# Designing a minibinder against a DUF3298 domain-containing protein

The target was a DUF3298 domain-containing protein from Acidobacteriota.

Target sequence: MKLADLFKPSSKYLNKIAEYSLNDLKNRKDPETGENMGIAQDIWEEGAAPTADNYSNWNVTKKGLLITFPAYQVAAYAYGPQTVIVPYSALKDIVRPDGALRKSAK

Starting binder: NFYPPGSILNPAQVKGMKRVLDYLLAKKAAGKLSADEEAEVKFIRASLASYEKRDPAKFRALIKEVDN

The two are predicted to dock like this:
Amino acid sequence: MKLADLFKPSSKYLNKIAEYSLNDLKNRKDPETGENMGIAQDIWEEGAAPTADNYSNWNVTKKGLLITFPAYQVAAYAYGPQTVIVPYSALKDIVRPDGALRKSAK
Amino acid sequence: NFYPPGSILNPAQVKGMKRVLDYLLAKKAAGKLSADEEAEVKFIRASLASYEKRDPAKFRALIKEVDN
């Protein structure tokens, strides 16, 4: 199953998921200070650009669409792989009505 | 943090590996690397060489983008 199979034709799903993912990566907060974490300043934004290659590591989960960016894709090795959970509420208008995400969109 | 050997890199990872390699080689020229950093240089060099062998034209384009 390809990621595109979850979404309506011509839905620009990569743009939607990339916009959410990049915003998430750039606004990660330190829970002790409330300030953006150091990684937020060191994100390589091209690694989260809306291309199929950049979003090939995904899983459907109870909490949302899980995107995994492997090491070296969006940040240096020291930060390791990064994950973003795109909530189904952010995707509900573009999911296929008969697709795997339909039941989670409500 | 572990990255499985032999995985097919995407273009963004090639560029990210090149950025880290450039940093580590400059650090080595100015001093020394830790054992972990030396291992990372070897891992990156092998990964980039594998990509270059598979698609040399794309590899050259990606490296040029980082160098600019």

Every structure and binding outcome described here was computed rather than measured.

## Helix 1 and its neighbours

Applying M17Q/R19K was predicted to weaken binding greatly. In the binder's first helix, M17 had rested against target Y72 and R19 against target W44. The variant could not be placed reliably, perhaps because polar glutamine and lysine covered those aromatic rings less well. The starting design remained the running best.

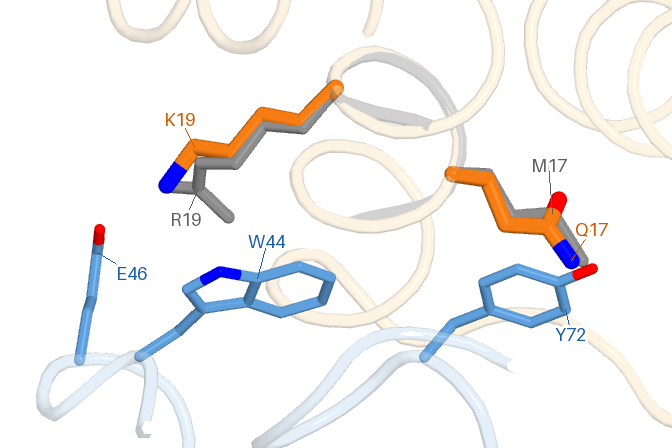
M17Q/R19K laid onto the earlier design's pose near target W44, E46 and Y72, with old side chains gray, new ones orange and target residues blue. Dashes in these pictures mark polar contacts in a single prediction; the text follows the consensus of the predictions, so the two can differ.

My read on A12W/I44V was a probable loss of affinity. Binder A12 had only grazed target G47, N54, Y72 and Q73, while I44 in helix 2 lay against Y72. No dependable binding mode emerged. Tryptophan may have been too bulky, though the pairing obscured the cause.

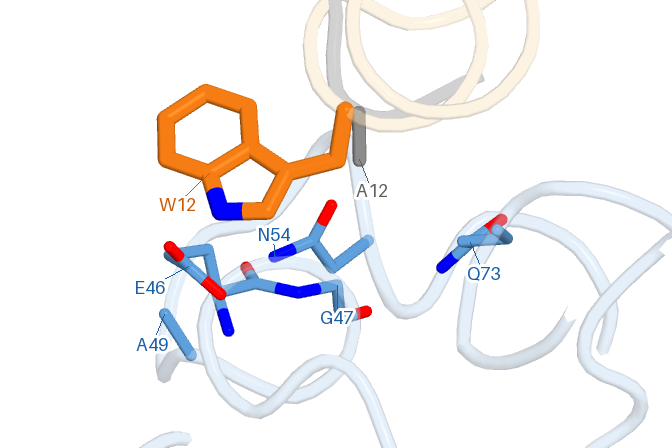
A12W near target E46, G47, N54 and Q73.

R19F/V20M was classed as affinity-reducing in the predictions. Binder R19 had touched target W44, and V20 had nestled among W44, Y72 and A76. The new complex was uncertain, but simply offering these rings larger hydrophobic partners did not appear to help.

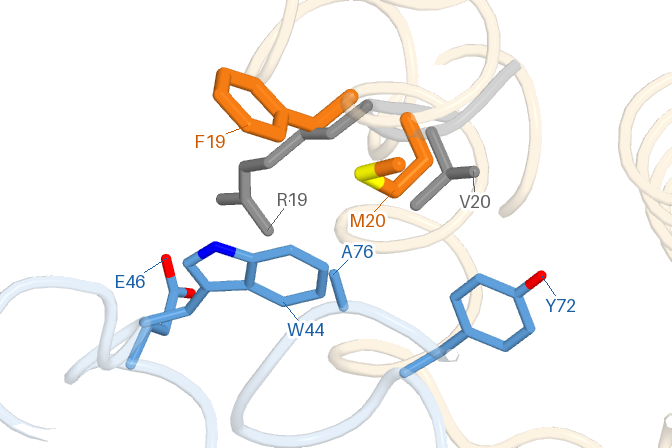
R19F/V20M near target W44, E46, Y72 and A76.

The N10F/F43L variant showed reduced predicted binding, and its position on the target was unresolved. Binder N10, in the loop before helix 1, had hydrogen-bonded to target Q73, which a phenylalanine side chain cannot do. That seemed the likelier cost, since F43 in helix 2 had only brushed target Y72.

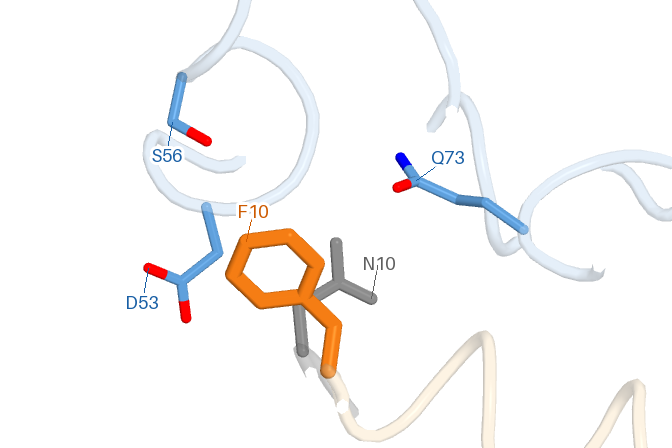
N10F near target D53, S56 and Q73.

With A12M/V20E, binding was expected to strengthen. Binder M12 lay against target E46 and G47, reaching a helix that alanine had scarcely touched. E20 retained valine's contact with target Y72 but not those with W44 and A76. Methionine's flexible reach plausibly helped, although neither substitution was tested alone. This variant became the running best.

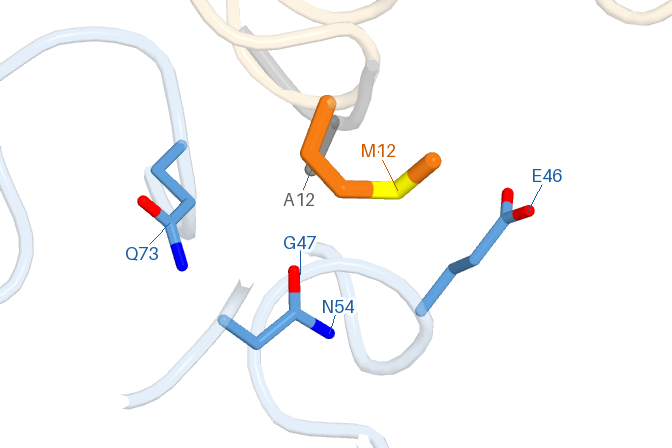
A12M near target E46, G47, N54 and Q73.

E38A/F43Y probably made no real difference to predicted affinity. Both positions lay in the binder's second helix. Residue 38 had no lasting target contact in either form, and tyrosine at 43 skimmed target Y72 just as phenylalanine had. Neither was kept.

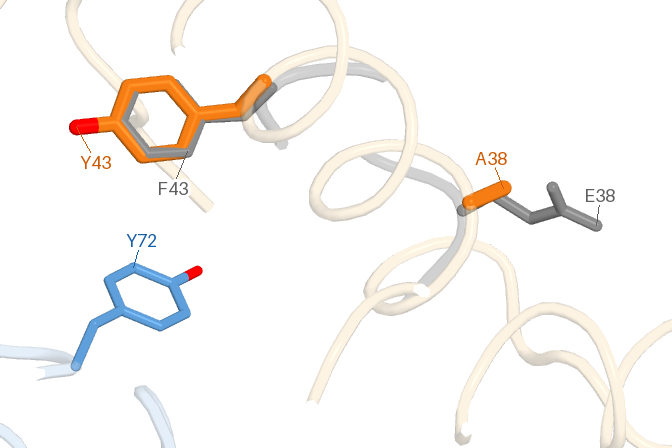
E38A/F43Y with target Y72.

## The surface around target Q73 and E46

The predictions classed M12L/Q13Y as strongly affinity-reducing. Binder Q13 had fitted against target P70, Y72 and Q73 while hydrogen-bonding to the backbone of A71, and M12 had covered E46 and G47. No convincing complex formed. A rigid ring probably could not reproduce glutamine's fit, and branched leucine may have added to the problem.

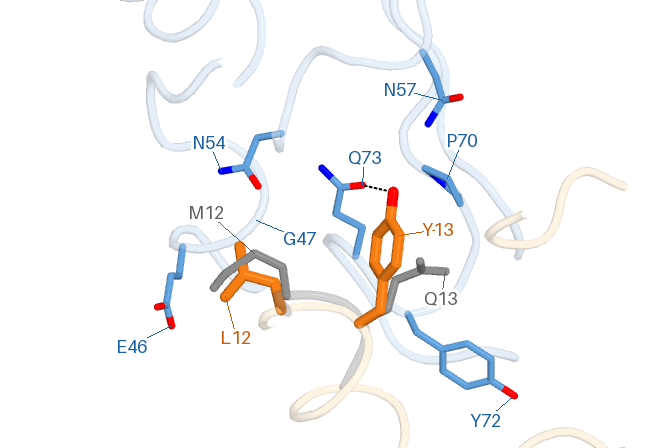
M12L/Q13Y near target E46, G47, P70, Y72 and Q73.

The Q13M/K15S variant showed much poorer modelled binding, with no trustworthy placement. Methionine resembles glutamine in size but lacks the amide that bonded to target A71. Serine, short and uncharged, could not replace binder K15's salt bridge to target E46. Either loss could have mattered.

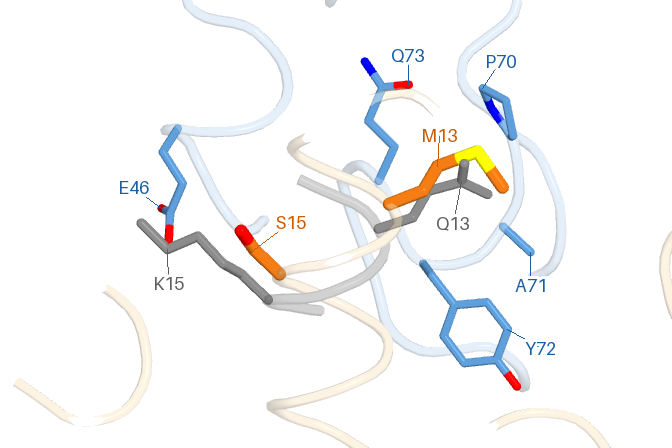
Q13M/K15S near target E46, P70, A71, Y72 and Q73.

When F2Y/Q13Y was applied, predicted binding fell sharply. Binder F2, in the N-terminal loop, had leaned on target Y77, and gained only a hydroxyl. The complex was again indeterminate, and the repeated replacement of Q13 pointed toward its snug fit and backbone hydrogen bond as the main loss.

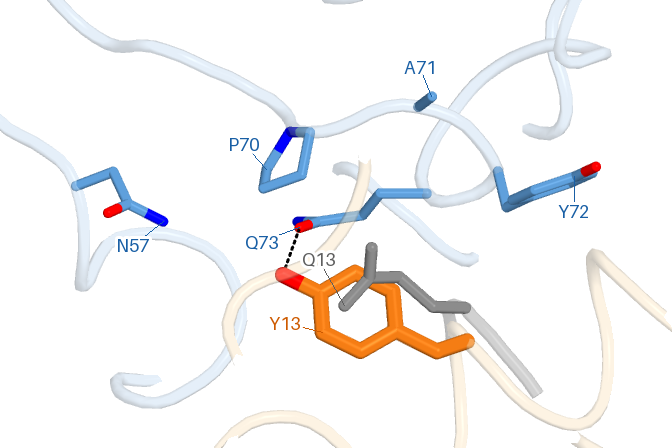
Q13Y near target P70, A71, Y72 and Q73.

I read the prediction for K15R as a likely loss of affinity. Binder K15 had formed a salt bridge with target E46, whereas arginine hardly reached it. The like-charge approach of binder E65 to E46 also disappeared, without compensating. Positive charge alone was apparently insufficient, and lysine's geometry suited the site better.

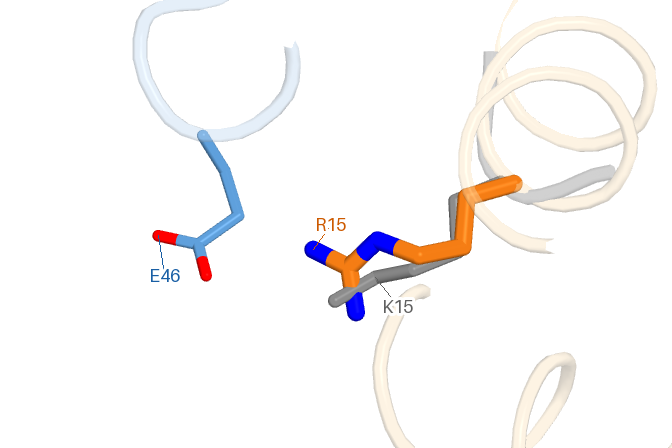
K15R beside target E46.

## The N-terminal loop and the two facing helices

N1D/E40N fell into the strongly affinity-reducing class of predictions. Binder N1 had lain against target Y72, while E40 in helix 2 hydrogen-bonded to Y72 and contacted Y77. The variant had no well-defined binding mode. Shorter, neutral asparagine may have missed the tyrosine hydroxyl, though the new charge at position 1 could also have contributed.

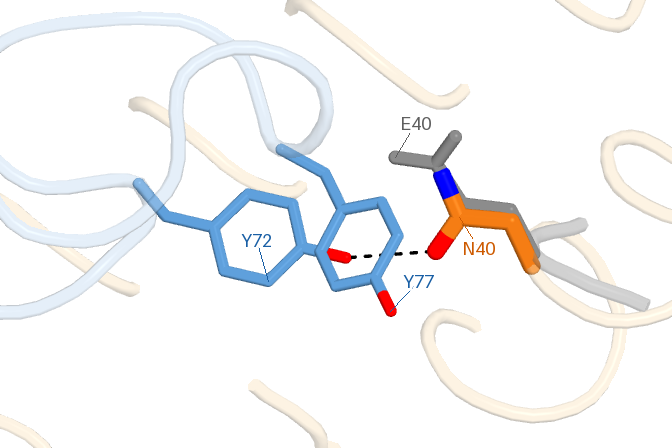
E40N near target Y72 and Y77.

The Y3P variant showed essentially unchanged predicted binding. In the binder's N-terminal loop, Y3 had made glancing contact with target A71, Y77 and P81, and proline made none that persisted. The tyrosine seemed to contribute little, and the running best stood.

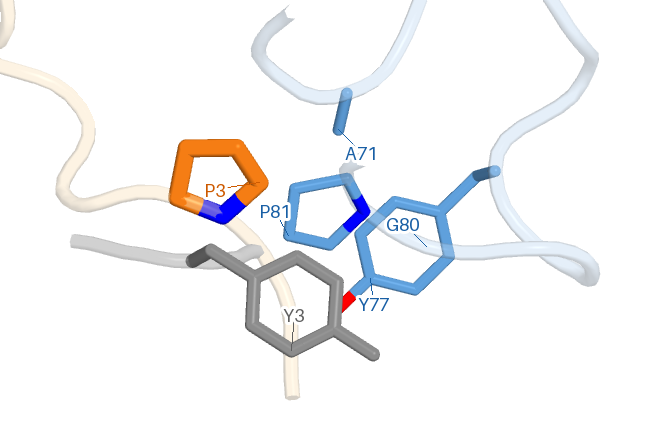
Y3P near target A71, Y77, G80 and P81.

With F43Y alone, binding was expected to stay about the same. Either ring at this binder position only brushed target Y72, so the added hydroxyl apparently found nothing useful to do. It was not carried forward.

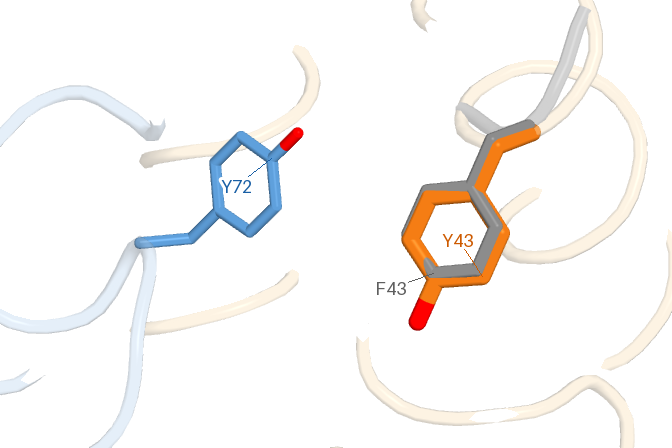
F43Y beside target Y72.

My reading of N10T/M12N was a large probable drop in affinity. Binder N10 had hydrogen-bonded to target Q73, and M12 had lain across E46 and G47. The variant's placement was unreliable. Both replacements were shorter and may have fallen short of those partners, while asparagine also gave up methionine's nonpolar surface.

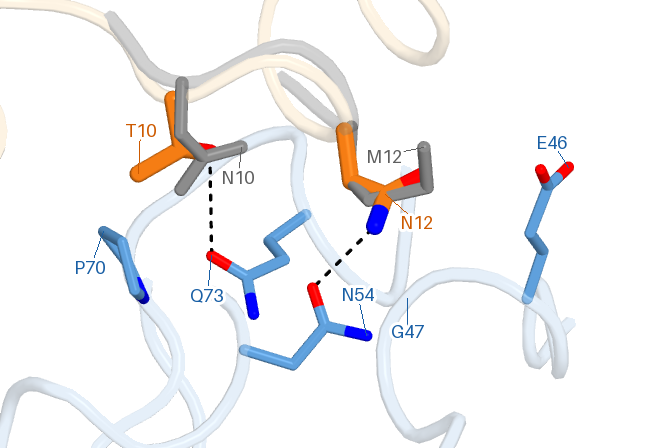
N10T/M12N near target E46, G47, N54, P70 and Q73.

R19H/E40Q was predicted to be strongly affinity-reducing, and gave no credible complex. In the running best, binder R19 both lay on target W44 and formed a salt bridge with E46, a difficult combination for shorter, mostly neutral histidine. Glutamine preserved binder E40's length but not its charge, possibly weakening the hydrogen bond to target Y72.

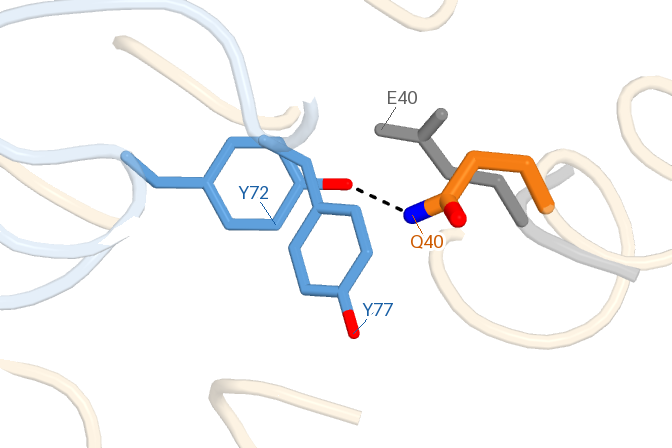
E40Q near target Y72 and Y77.

The Y3L/K58L variant showed improved predicted binding and became the running best. Binder L3 settled against target Y72, where tyrosine had only skirted nearby residues, and binder K15 added packing against target E46. Position 58, in helix 3, made no sustained target contact before or after. Leucine's hydrophobic fit at position 3 was the more direct explanation, but an indirect effect of K58L remained possible.

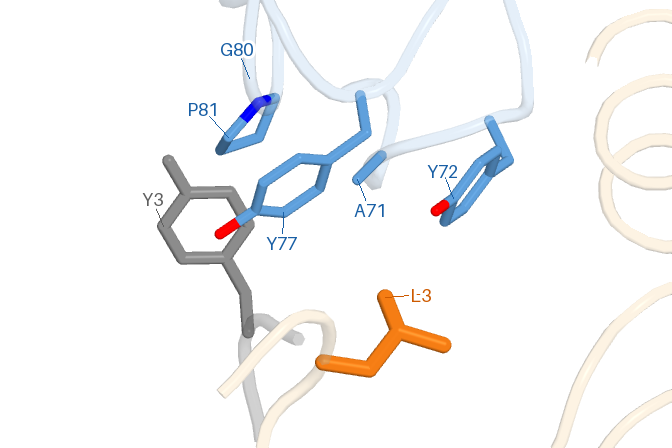
Y3L near target A71, Y72, Y77, G80 and P81.

## Around target Y72 and Y77

When F2V/E65R was applied, binding was predicted to weaken greatly. Binder V2 retained contact with target Y77 and added P81, and binder E40 gained packing on Y77. In helix 3, R65 turned a like-charge approach to target E46 into a salt bridge. However, binder R19 lost its own bridge to E46, and K15 its packing there. These mixed changes did not explain so large a drop.

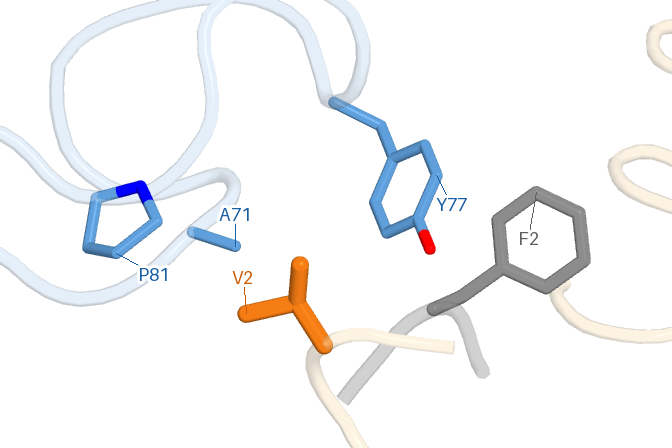
F2V near target A71, Y77 and P81, with the old binder laid onto the new pose.

I read I44A as a probable gain in affinity, and it became the running best. Alanine gave up binder I44's contact with target Y72, but binder F2 gained a backbone hydrogen bond to target Y77 and packing against G80 and P81. Removing bulk from helix 2 may have let the N-terminal loop settle closer. This also made tryptophan the likelier problem in A12W/I44V. Binder K15's packing and R19's salt bridge at target E46 disappeared here too, suggesting that both were dispensable.

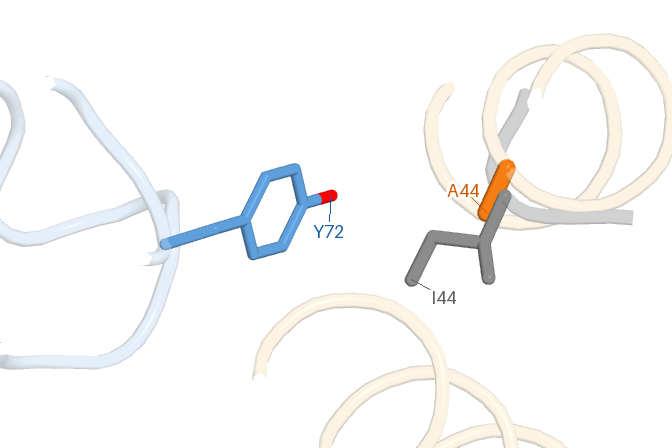
I44A beside target Y72.

The prediction classed Q13H as strongly affinity-reducing, with the binder's placement left uncertain. Histidine can form hydrogen bonds, but its ring probably could not reach the backbone of target A71 while fitting against P70, Y72 and Q73. As a lone substitution, it gave the clearest evidence for keeping binder Q13.

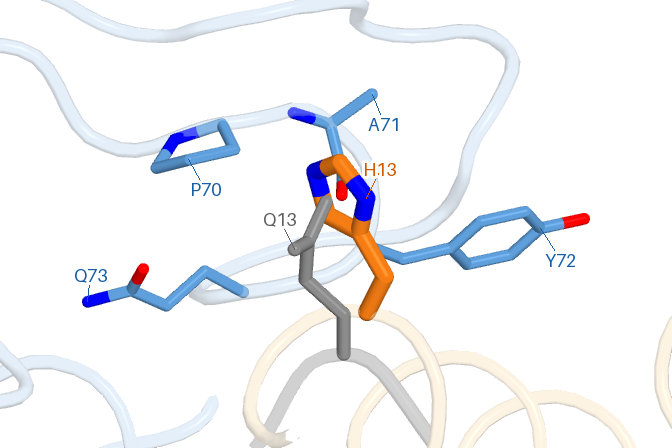
Q13H near target P70, A71, Y72 and Q73.

## The whole interface

The best design carried Y3L/A12M/V20E/I44A/K58L. Its interface was confidently modelled, and its predicted binding was far better than that of the starting design.

Final binder: NFLPPGSILNPMQVKGMKRELDYLLAKKAAGKLSADEEAEVKFARASLASYEKRDPALFRALIKEVDN

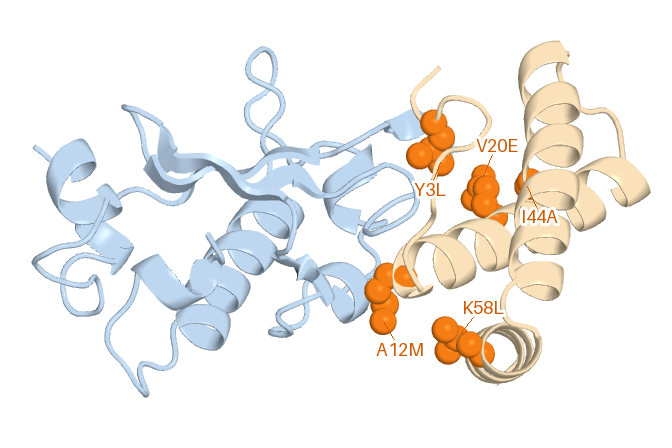
The final complex, with the target pale blue, the binder pale orange and side chains that differ from the start as orange spheres.

The predictions favored a binder that surrounded target Y72, using hydrophobic L3 and M17, the side chains of Q13 and E20, and a hydrogen bond from E40. Binder F2 extended this surface across target Y77, G80 and P81, with N1 also hydrogen-bonding to Y77. Small alanine was preferred to isoleucine at binder position 44.

Elsewhere, the predictions favored glutamine at binder position 13 for the backbone of target A71, and lysine at 15 for target E46. Paired substitutions gave more tentative support for asparagine at 10 to bond with target Q73, flexible methionine at 12 against E46 and G47, arginine at 19 over W44, and glutamate at 40.

The changes to avoid were replacing binder Q13, swapping K15 for arginine and, less certainly, neutralizing E40 or putting a bulky ring or short side chain at 12. The changes tried at binder positions 38 and 43 offered no predicted benefit, and a new salt bridge from position 65 was no guarantee of stronger predicted binding.